# A two-helix minibinder against ribosomal protein uS11

A histidine, ringed by tyrosines, small polar residues and an isoleucine, sits on a sheet of uS11, a small ribosomal subunit protein from a Berkelbacteria bacterium. A 64-residue minibinder lays two helices across this face. All structures and binding effects here are model predictions, and experiments could show otherwise.

Target: MAPTSSKKTKKHIKLPKARVYIHTSFNNTIITITDLNGNAYGFASAGTCGYKGTRKATPYAATVTANAIIDKLKNFGTNEIEIYISGVGVGRDTALRAFANSGLTIAAIKDRTPIAFNGPRPKKPRRV

Starting binder: SEQELLDAMQRLFERFARKLKERAAKVGGDDEGIEDTVFELLEEMERLMDIEEEKYFEEERRNQ

Predicted starting complex, target first:
């Protein structure tokens, strides 16, 4: 039986515990916010923060992206996060550091990085 | 324009959010199923965002 009204008495959603998915590659950093049930609440990427081309693959771009997410979390009233990380890249550690310095409680950090496509040895940068 | 690129990125996120909500409901709240779905959708969204950026930069070069 459907309720007579789907009253969401909490229209101002508070998200006291959130999941933060950090996806980093050599070209970009994308961070998304979900709740525990798979509802997405927001995102930021190096591109949406104004970085383009090779600048997206910098630690500074990753910091700005993480700070944008931290601001969103604070607006949601979030106190605790679980961090899920996928990928490799220079911004991975920088984004984690930004979340660690944010004042949010980090309940868990889980690494779901897939198998690296570049193989086991480091790839030399291309020179012209 | 740069605003058109940002609008495209927002549309890609909205598709991501919609697909995640639909798949999460069908998974029935299993945490591992939700995690797998998020990673699959994020990889797809990154690839699509890279394509939109490439289109934007190619058009910028032609218009100069």
């Amino acid at each position: 039986m459907a309720p007579t009204s789907s009253k969401k008495t909490k229209k101002h959603i508070k998200l006291p515990k959130a999941r933060v998915y950090i996806h980093t590659s050599f070209n970009n950093t994308i961070i998304t916010i979900t709740d525990l049930n798979g509802n997405a609440y927001g995102f930021a990427s190096a591109g949406t923060c104004g970085y383009k081309g090779t600048r997206k693959a910098t630690p500074y771009a990753a910091t700005v992206t993480a700070n944008a997410i931290i601001d969103k979390l604070k607006n949601f009233g979030t106190n605790e996060i679980e961090i899920y990380i996928s990928g490799v890249g220079v911004g991975r550690d920088t984004a984690l550091r930004a979340f660690a310095n944010s004042g949010l409680t980090i309940a868990a950090i889980k690494d779901r990085t897939p198998i690296a496509f570049n193989g086991p040895r480091p790839k030399k940068p291309r020179r012209v | 324009s740069e605003q058109e690129l940002l609008d495209a990125m927002q549309r890609l996120f909205e598709r991501f959010a919609r697909k995640l909500k639909e798949r999460a409901a069908k998974v029935g709240g299993d945490d591992e199923g939700i995690e797998d779905t998020v990673f699959e959708l994020l990889e797809e969204m990154e690839r699509l965002m890279d394509i939109e950026e490439e289109k934007y930069f190619e058009e910028e070069r032609r218009n100069q």

Each mutant is built on and compared with the incumbent, the best design so far. Mutations are always in the binder, and target residues are marked as such.

## The two helices and the sheet

Would A17->L/D31->E hurt how this binder sticks to the target? Yes, it is predicted to hurt badly. The model cannot place the mutant reliably. A17, on helix 1, only grazes target A40, while D31, on helix 2, forms a salt bridge with target R19. Glutamate keeps that charge, so crowding by leucine is a plausible but unproven cause.

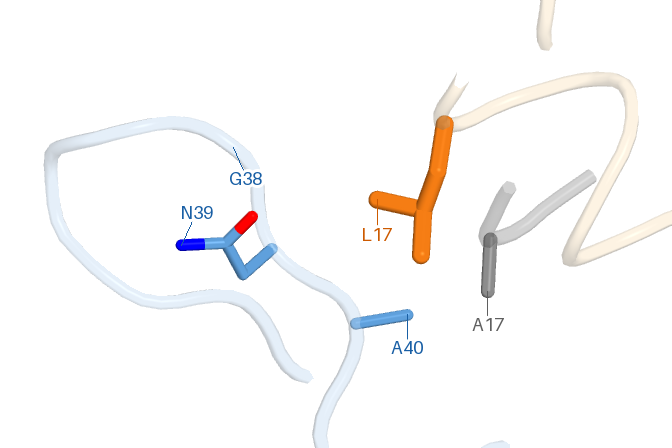
A17->L near target G38, N39 and A40, with the old side chain gray, the new one orange and target residues blue. Throughout, dashed lines are the polar contacts of just the one model drawn; the text counts only contacts that most of the models share.

Does M9->Y/D31->S disrupt association with the target? No, predicted association is promoted, and this mutant becomes the incumbent. M9 merely brushes the target, whereas the broader Y9 rests against target G47 and T48. S31 replaces the salt bridge to target R19 with a hydrogen bond. Elsewhere, binder K21 gains a hydrogen bond to target N39, and binder M49 loses its packing against target F43. Either mutation could carry the gain.

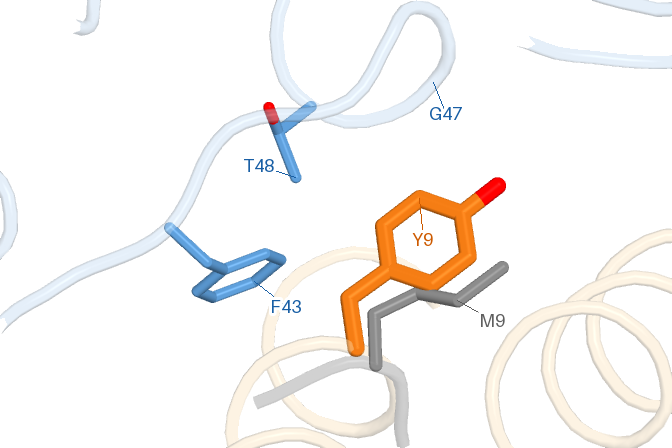
M9->Y beside target F43, G47 and T48.

Is D36->W/E53->W likely to gain or lose affinity? It is expected to lose affinity. Both helix 2 acids give up salt bridges, D36 with target R112 and E53 with target K56. W36 still leans on the arginine, but W53 only skims target G53. Bulk seems a poor substitute for complementary charge here.

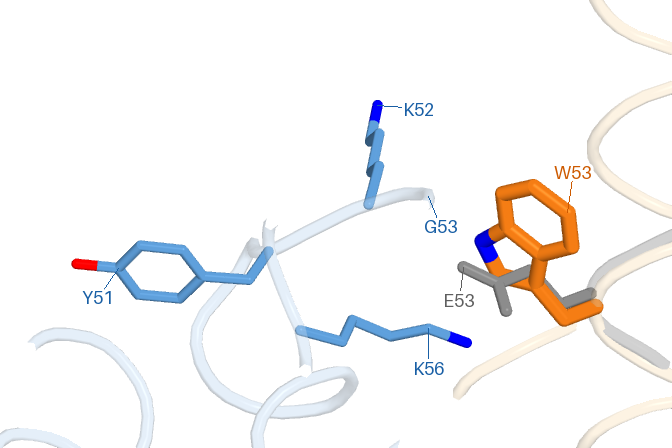
E53->W with target Y51, K52, G53 and K56.

Is L20->H/E46->I likely to make the binder stickier? No, it is predicted to be much less sticky. H20 keeps leucine's contact with target G38 and adds a hydrogen bond to its backbone. I46 lies against target H23 and I30 but cannot reproduce glutamate's hydrogen bonds to target H23 and S25. Covering polar groups without partnering them may be costly, though histidine could share the blame.

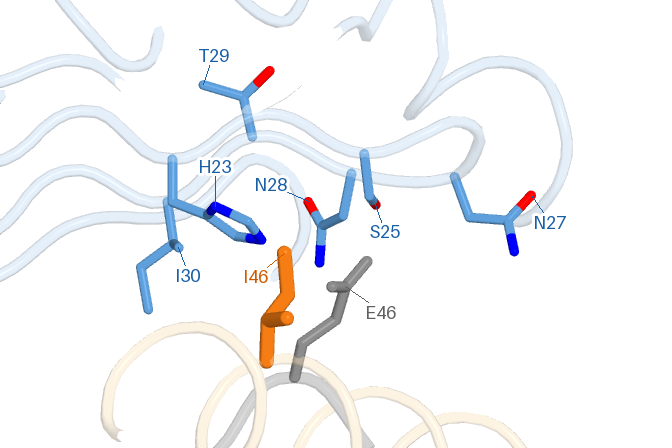
E46->I among target H23, S25, N28 and I30.

Does F39->Y/L42->F leave binding better or worse than the incumbent's? Far worse, in the prediction. F39, midway along helix 2, nestles among target Y21, H23, Y84, I85, S86 and R112, and Y39 loses nearly all of that contact. F42 spreads beyond target H23 to target Y21, I30 and T32. The added hydroxyl or the larger neighbor may push the ring out of its seat.

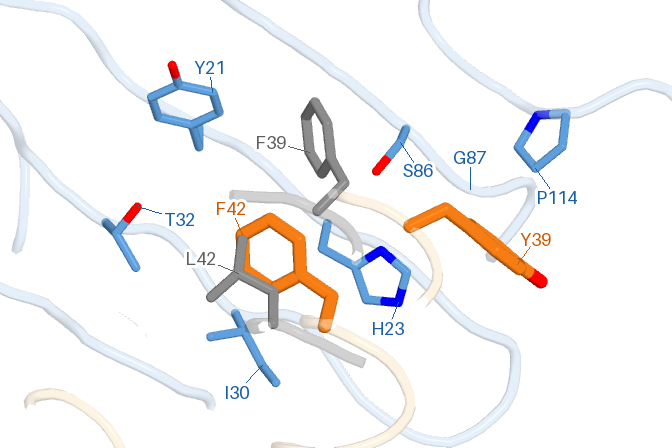
F39->Y/L42->F with target Y21, H23, I30, T32 and S86.

Would A17->L/M49->R hurt binding? Yes, the predicted harm is severe, and no dependable bound arrangement emerges. M49 lies lightly against target I30 and S45, and arginine brings positive charge toward an already basic protein. Still, both mutants carrying L17 fare alike, which suggests that there is little room beside target A40.

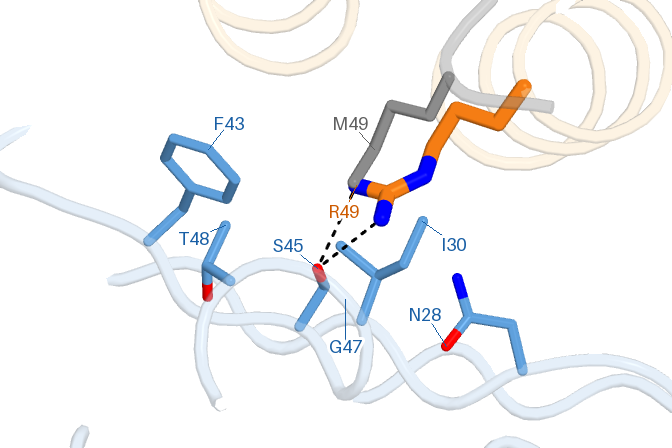
M49->R near target I30, F43 and S45.

## Around target H23 and K56

Does L6->T/E46->S disrupt association? No, modelled association is essentially unaffected, and the incumbent stays. T6 gives up a faint contact with target G47 and T48. S46 loses the hydrogen bonds to target H23 and S25 and just reaches target N28. Those bonds therefore look dispensable, and their loss alone is unlikely to explain the I46 mutant.

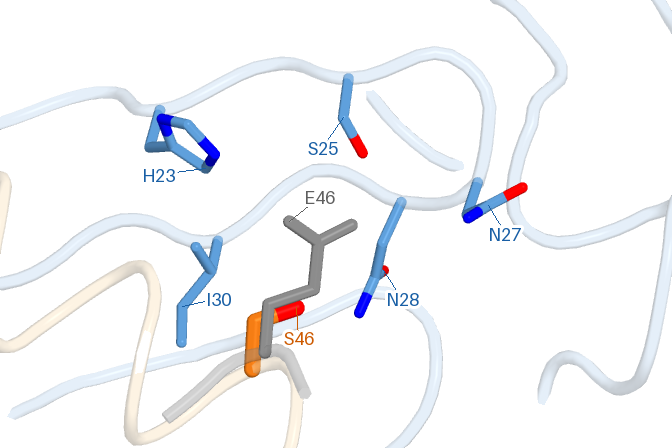
E46->S with target H23, S25, N28 and I30.

Should F13->I/E46->F gain or lose affinity? A large loss is predicted, with no trustworthy placement on the target. F13, on helix 1, normally covers target A40, G42 and F43, a surface that branched isoleucine may fit poorly. Position 46 may also tolerate a small polar residue better than a bulky hydrophobic one. The two effects cannot be separated.

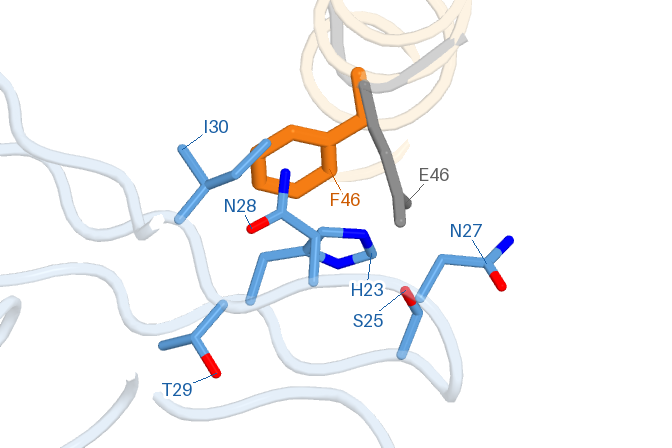
E46->F, laid onto the earlier design's pose, near target H23, S25 and I30.

Does L5->Y/E53->H make the binder stickier? No, the model expects it to be less sticky. Y5 adds only a glancing contact with target G47. H53 stays against target K56 and hydrogen-bonds to the backbone of target G53, but the salt bridge disappears. As with tryptophan, the missing negative charge is a reasonable suspect.

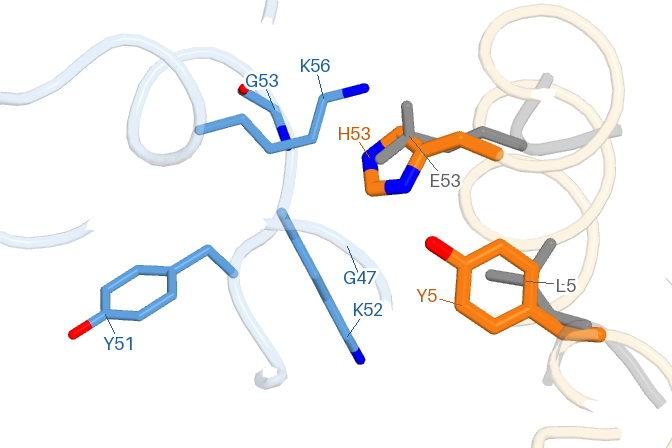
E53->H/L5->Y with target G47, K52, G53 and K56.

Is binding better or worse with V38->K/E53->K? It is computed to be far worse, and the binder finds no convincing position. One lysine replaces a valine that sits against target Y21, and the other reverses the charge facing target K56. Repulsion from this basic surface could act at either site.

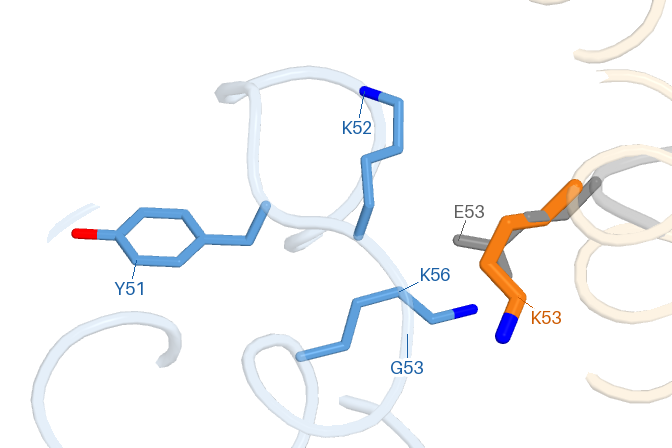
E53->K, laid onto the earlier design's pose, near target K52, G53 and K56.

## The helix flanks and the basic patches

Would Q10->I/F16->Y hurt the binder's hold? Yes, it is predicted to hurt greatly. Q10 has only a slight contact with target F43, but F16 lies firmly against target T32 and A40. Neither replacement keeps steady contact, and binder F13 slips off target A40. Perhaps the new hydroxyl finds no room or partner and shifts helix 1.

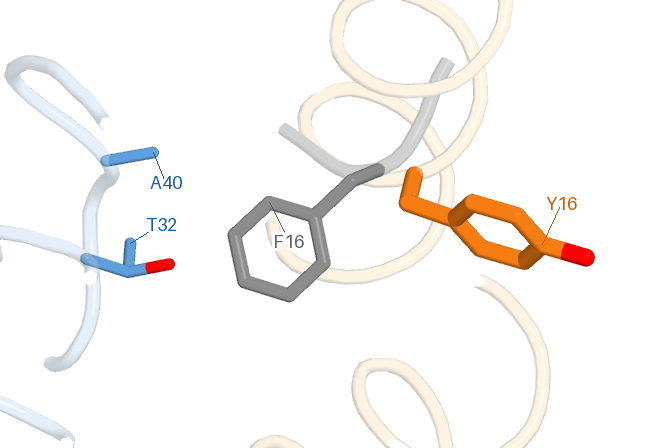
F16->Y beside target T32 and A40.

Does E32->W/E43->L disrupt association? No, predicted association is about the same, so neither mutation is kept. Before and after, position 32 only brushes target R112, and position 43 does the same with target H23. Target R19 trades its hydrogen bond with binder S31 for a salt bridge with binder E35. These two glutamates appear peripheral.

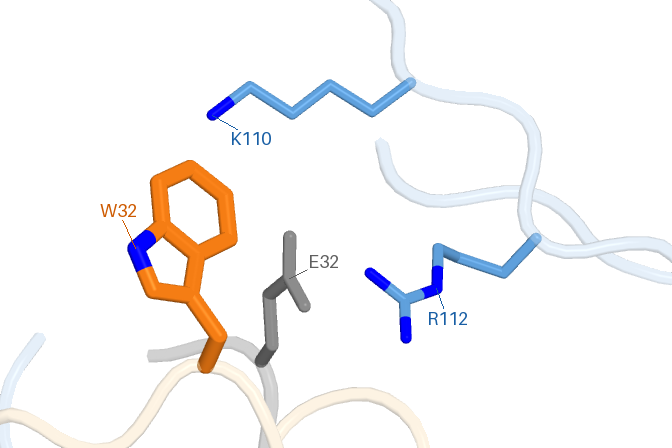
E32->W near target K110 and R112.

Is K26->E/F57->L likely to gain or lose affinity? It is predicted to gain, and it becomes the incumbent. Position 26 has no lasting target contact with either side chain. L57 touches target K52 less than phenylalanine does, while binder E53 now settles against that lysine. The contacts do not clearly explain the gain, although a more negative binder may suit a basic target.

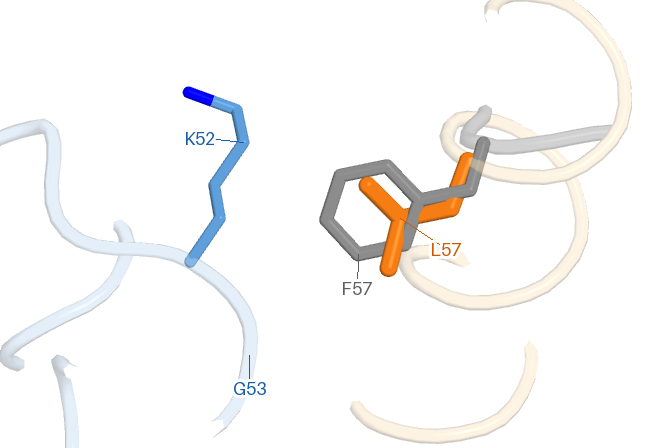
F57->L with target K52 and G53.

Is F39->L/Y56->D likely to be stickier? No, weaker binding is expected. Of the phenylalanine's broad seat, L39 retains only target R112. D56 abandons the tyrosine's contact with target K52, and binder E2 loses its salt bridge to the same lysine. New contacts elsewhere, including binder L42 against target Y21, apparently cannot make up for the missing rings.

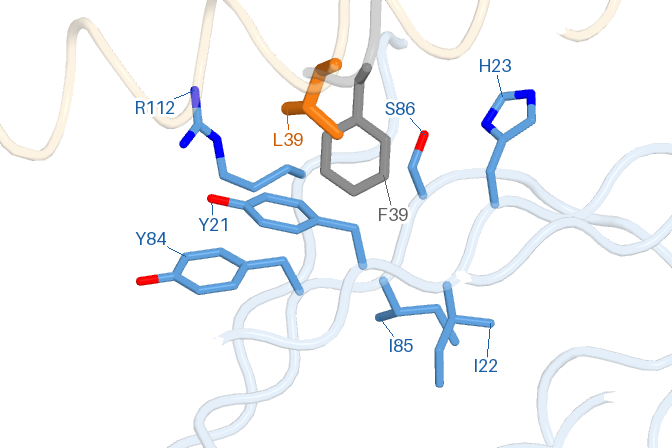
F39->L among target Y21, H23, Y84, S86 and R112.

Does E35->Q/V38->K leave binding better or worse? Much worse, the model predicts. Q35 remains against target Y21 and Y84 but loses the salt bridges to target K110 and R112 and the hydrogen bond to target Y84. Both new residues hydrogen-bond to target Y21, yet K38 puts positive charge close to target R19. Removing an acid and adding a base probably both work against this patch.

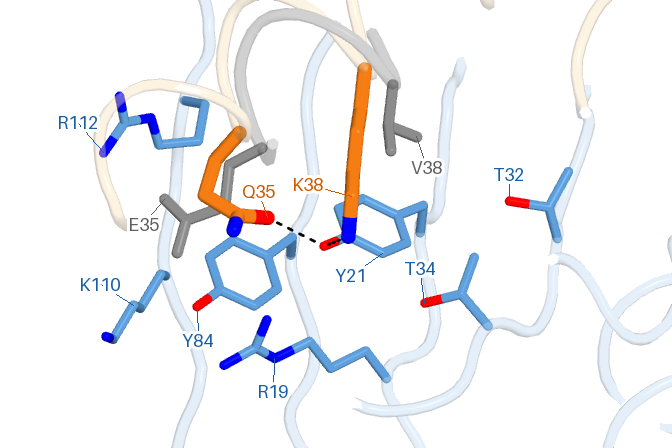
E35->Q/V38->K with target R19, Y21, Y84, K110 and R112.

## Beside target T32 and Y84

Would S1->G/F13->Y hurt binding? No, it is predicted to help, and this mutant takes over as incumbent. Y13 preserves the ring's contact with target A40, G42 and F43, while adding hydrogen bonds to target T32 and the backbone of target G42. Position 1 has no steady target contact either way, so the well-partnered hydroxyl is the likelier cause, though it is not tested alone.

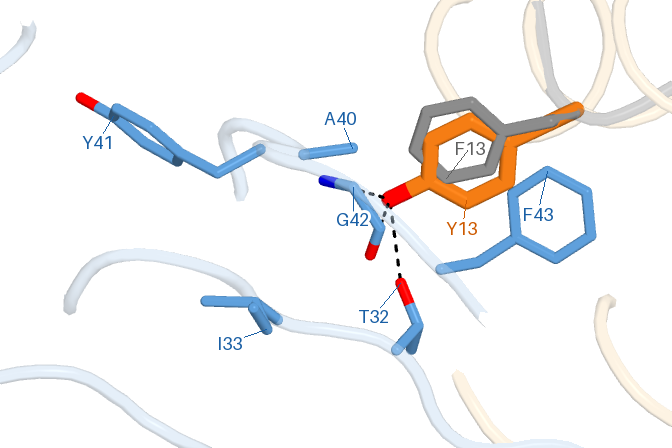
F13->Y with target T32, A40, G42 and F43.

Does Y13->F/M45->F disrupt association? Yes, computed association is weakened. Restoring F13 keeps the packing but removes the hydrogen bonds to target T32 and G42. F45 makes firmer contact with target F43 than methionine does, without rescuing the mutant. This supports a role for the hydroxyl, although F45 may carry its own cost.

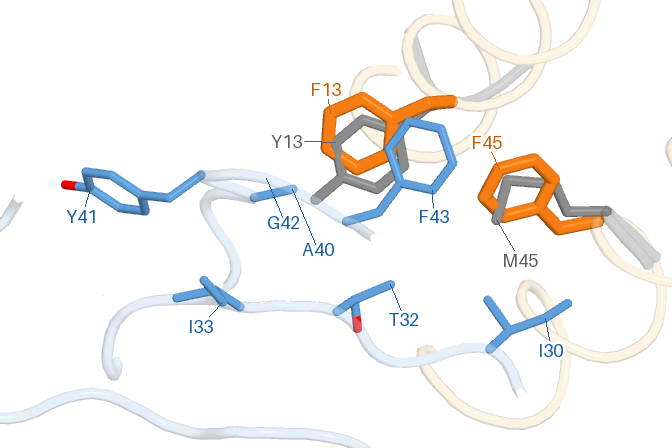
Y13->F/M45->F near target I30, T32, G42 and F43.

Should E35->V/E53->I gain or lose affinity? The prediction is a loss. V35 still touches target Y21, Y84 and R112, and I53 still touches target K52 and K56. What disappears is polar: the salt bridges to target R112 and K56, and the hydrogen bonds to target Y84 and the backbone of target G53. Binder D50 also loses its salt bridge to target K56. Packing alone seems insufficient at these sites.

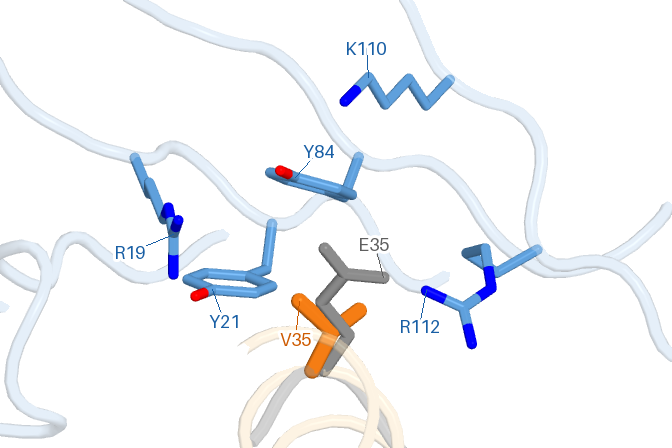
E35->V with target Y21, Y84, K110 and R112.

## What this target wants from a binder

The best design carries S1->G/M9->Y/F13->Y/K26->E/D31->S/F57->L. It is predicted to bind far better than the starting design, and its interface is modelled with confidence.

Best binder: GEQELLDAYQRLYERFARKLKERAAEVGGDSEGIEDTVFELLEEMERLMDIEEEKYLEEERRNQ

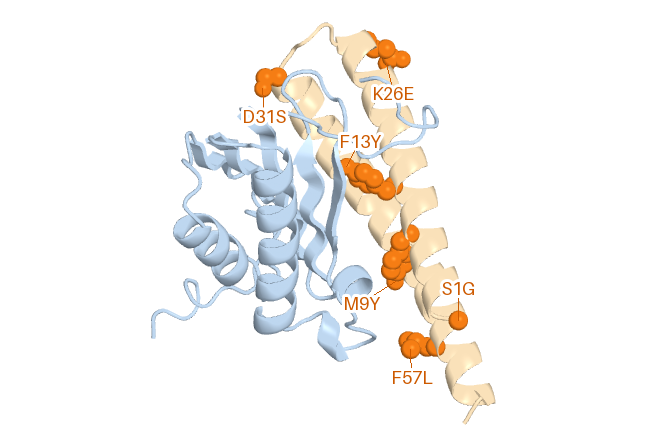
The whole final complex, with the target pale blue, the binder pale orange and side chains that differ from the start as orange spheres.

Because mutations come in pairs, the preferences at single positions are inferences. On helix 1, the predictions favor aromatic residues: Y9 against target G47, F16 over target T32 and A40, and Y13 with its hydroxyl paired to target T32 and G42. Position 17 appears best left small.

On helix 2, they favor F39 in its broad seat around target Y21 and Y84, with compact, hydrophobic V38 alongside. They also favor acids facing the target's bases, especially E35 near target R112 and E53 at target K56, supported by D36 and D50. Serine is accommodated at 31, glutamate or serine at 46, and hydrophobic replacements at 32 and 43.

The predictions disfavor lysine at 38 or 53, loss of the acids at 35 and 53, and large hydrophobic residues at 17 or 46. They also disfavor swapping phenylalanine for tyrosine at 16 or 39, where the added hydroxyl shows no hydrogen bond to the target.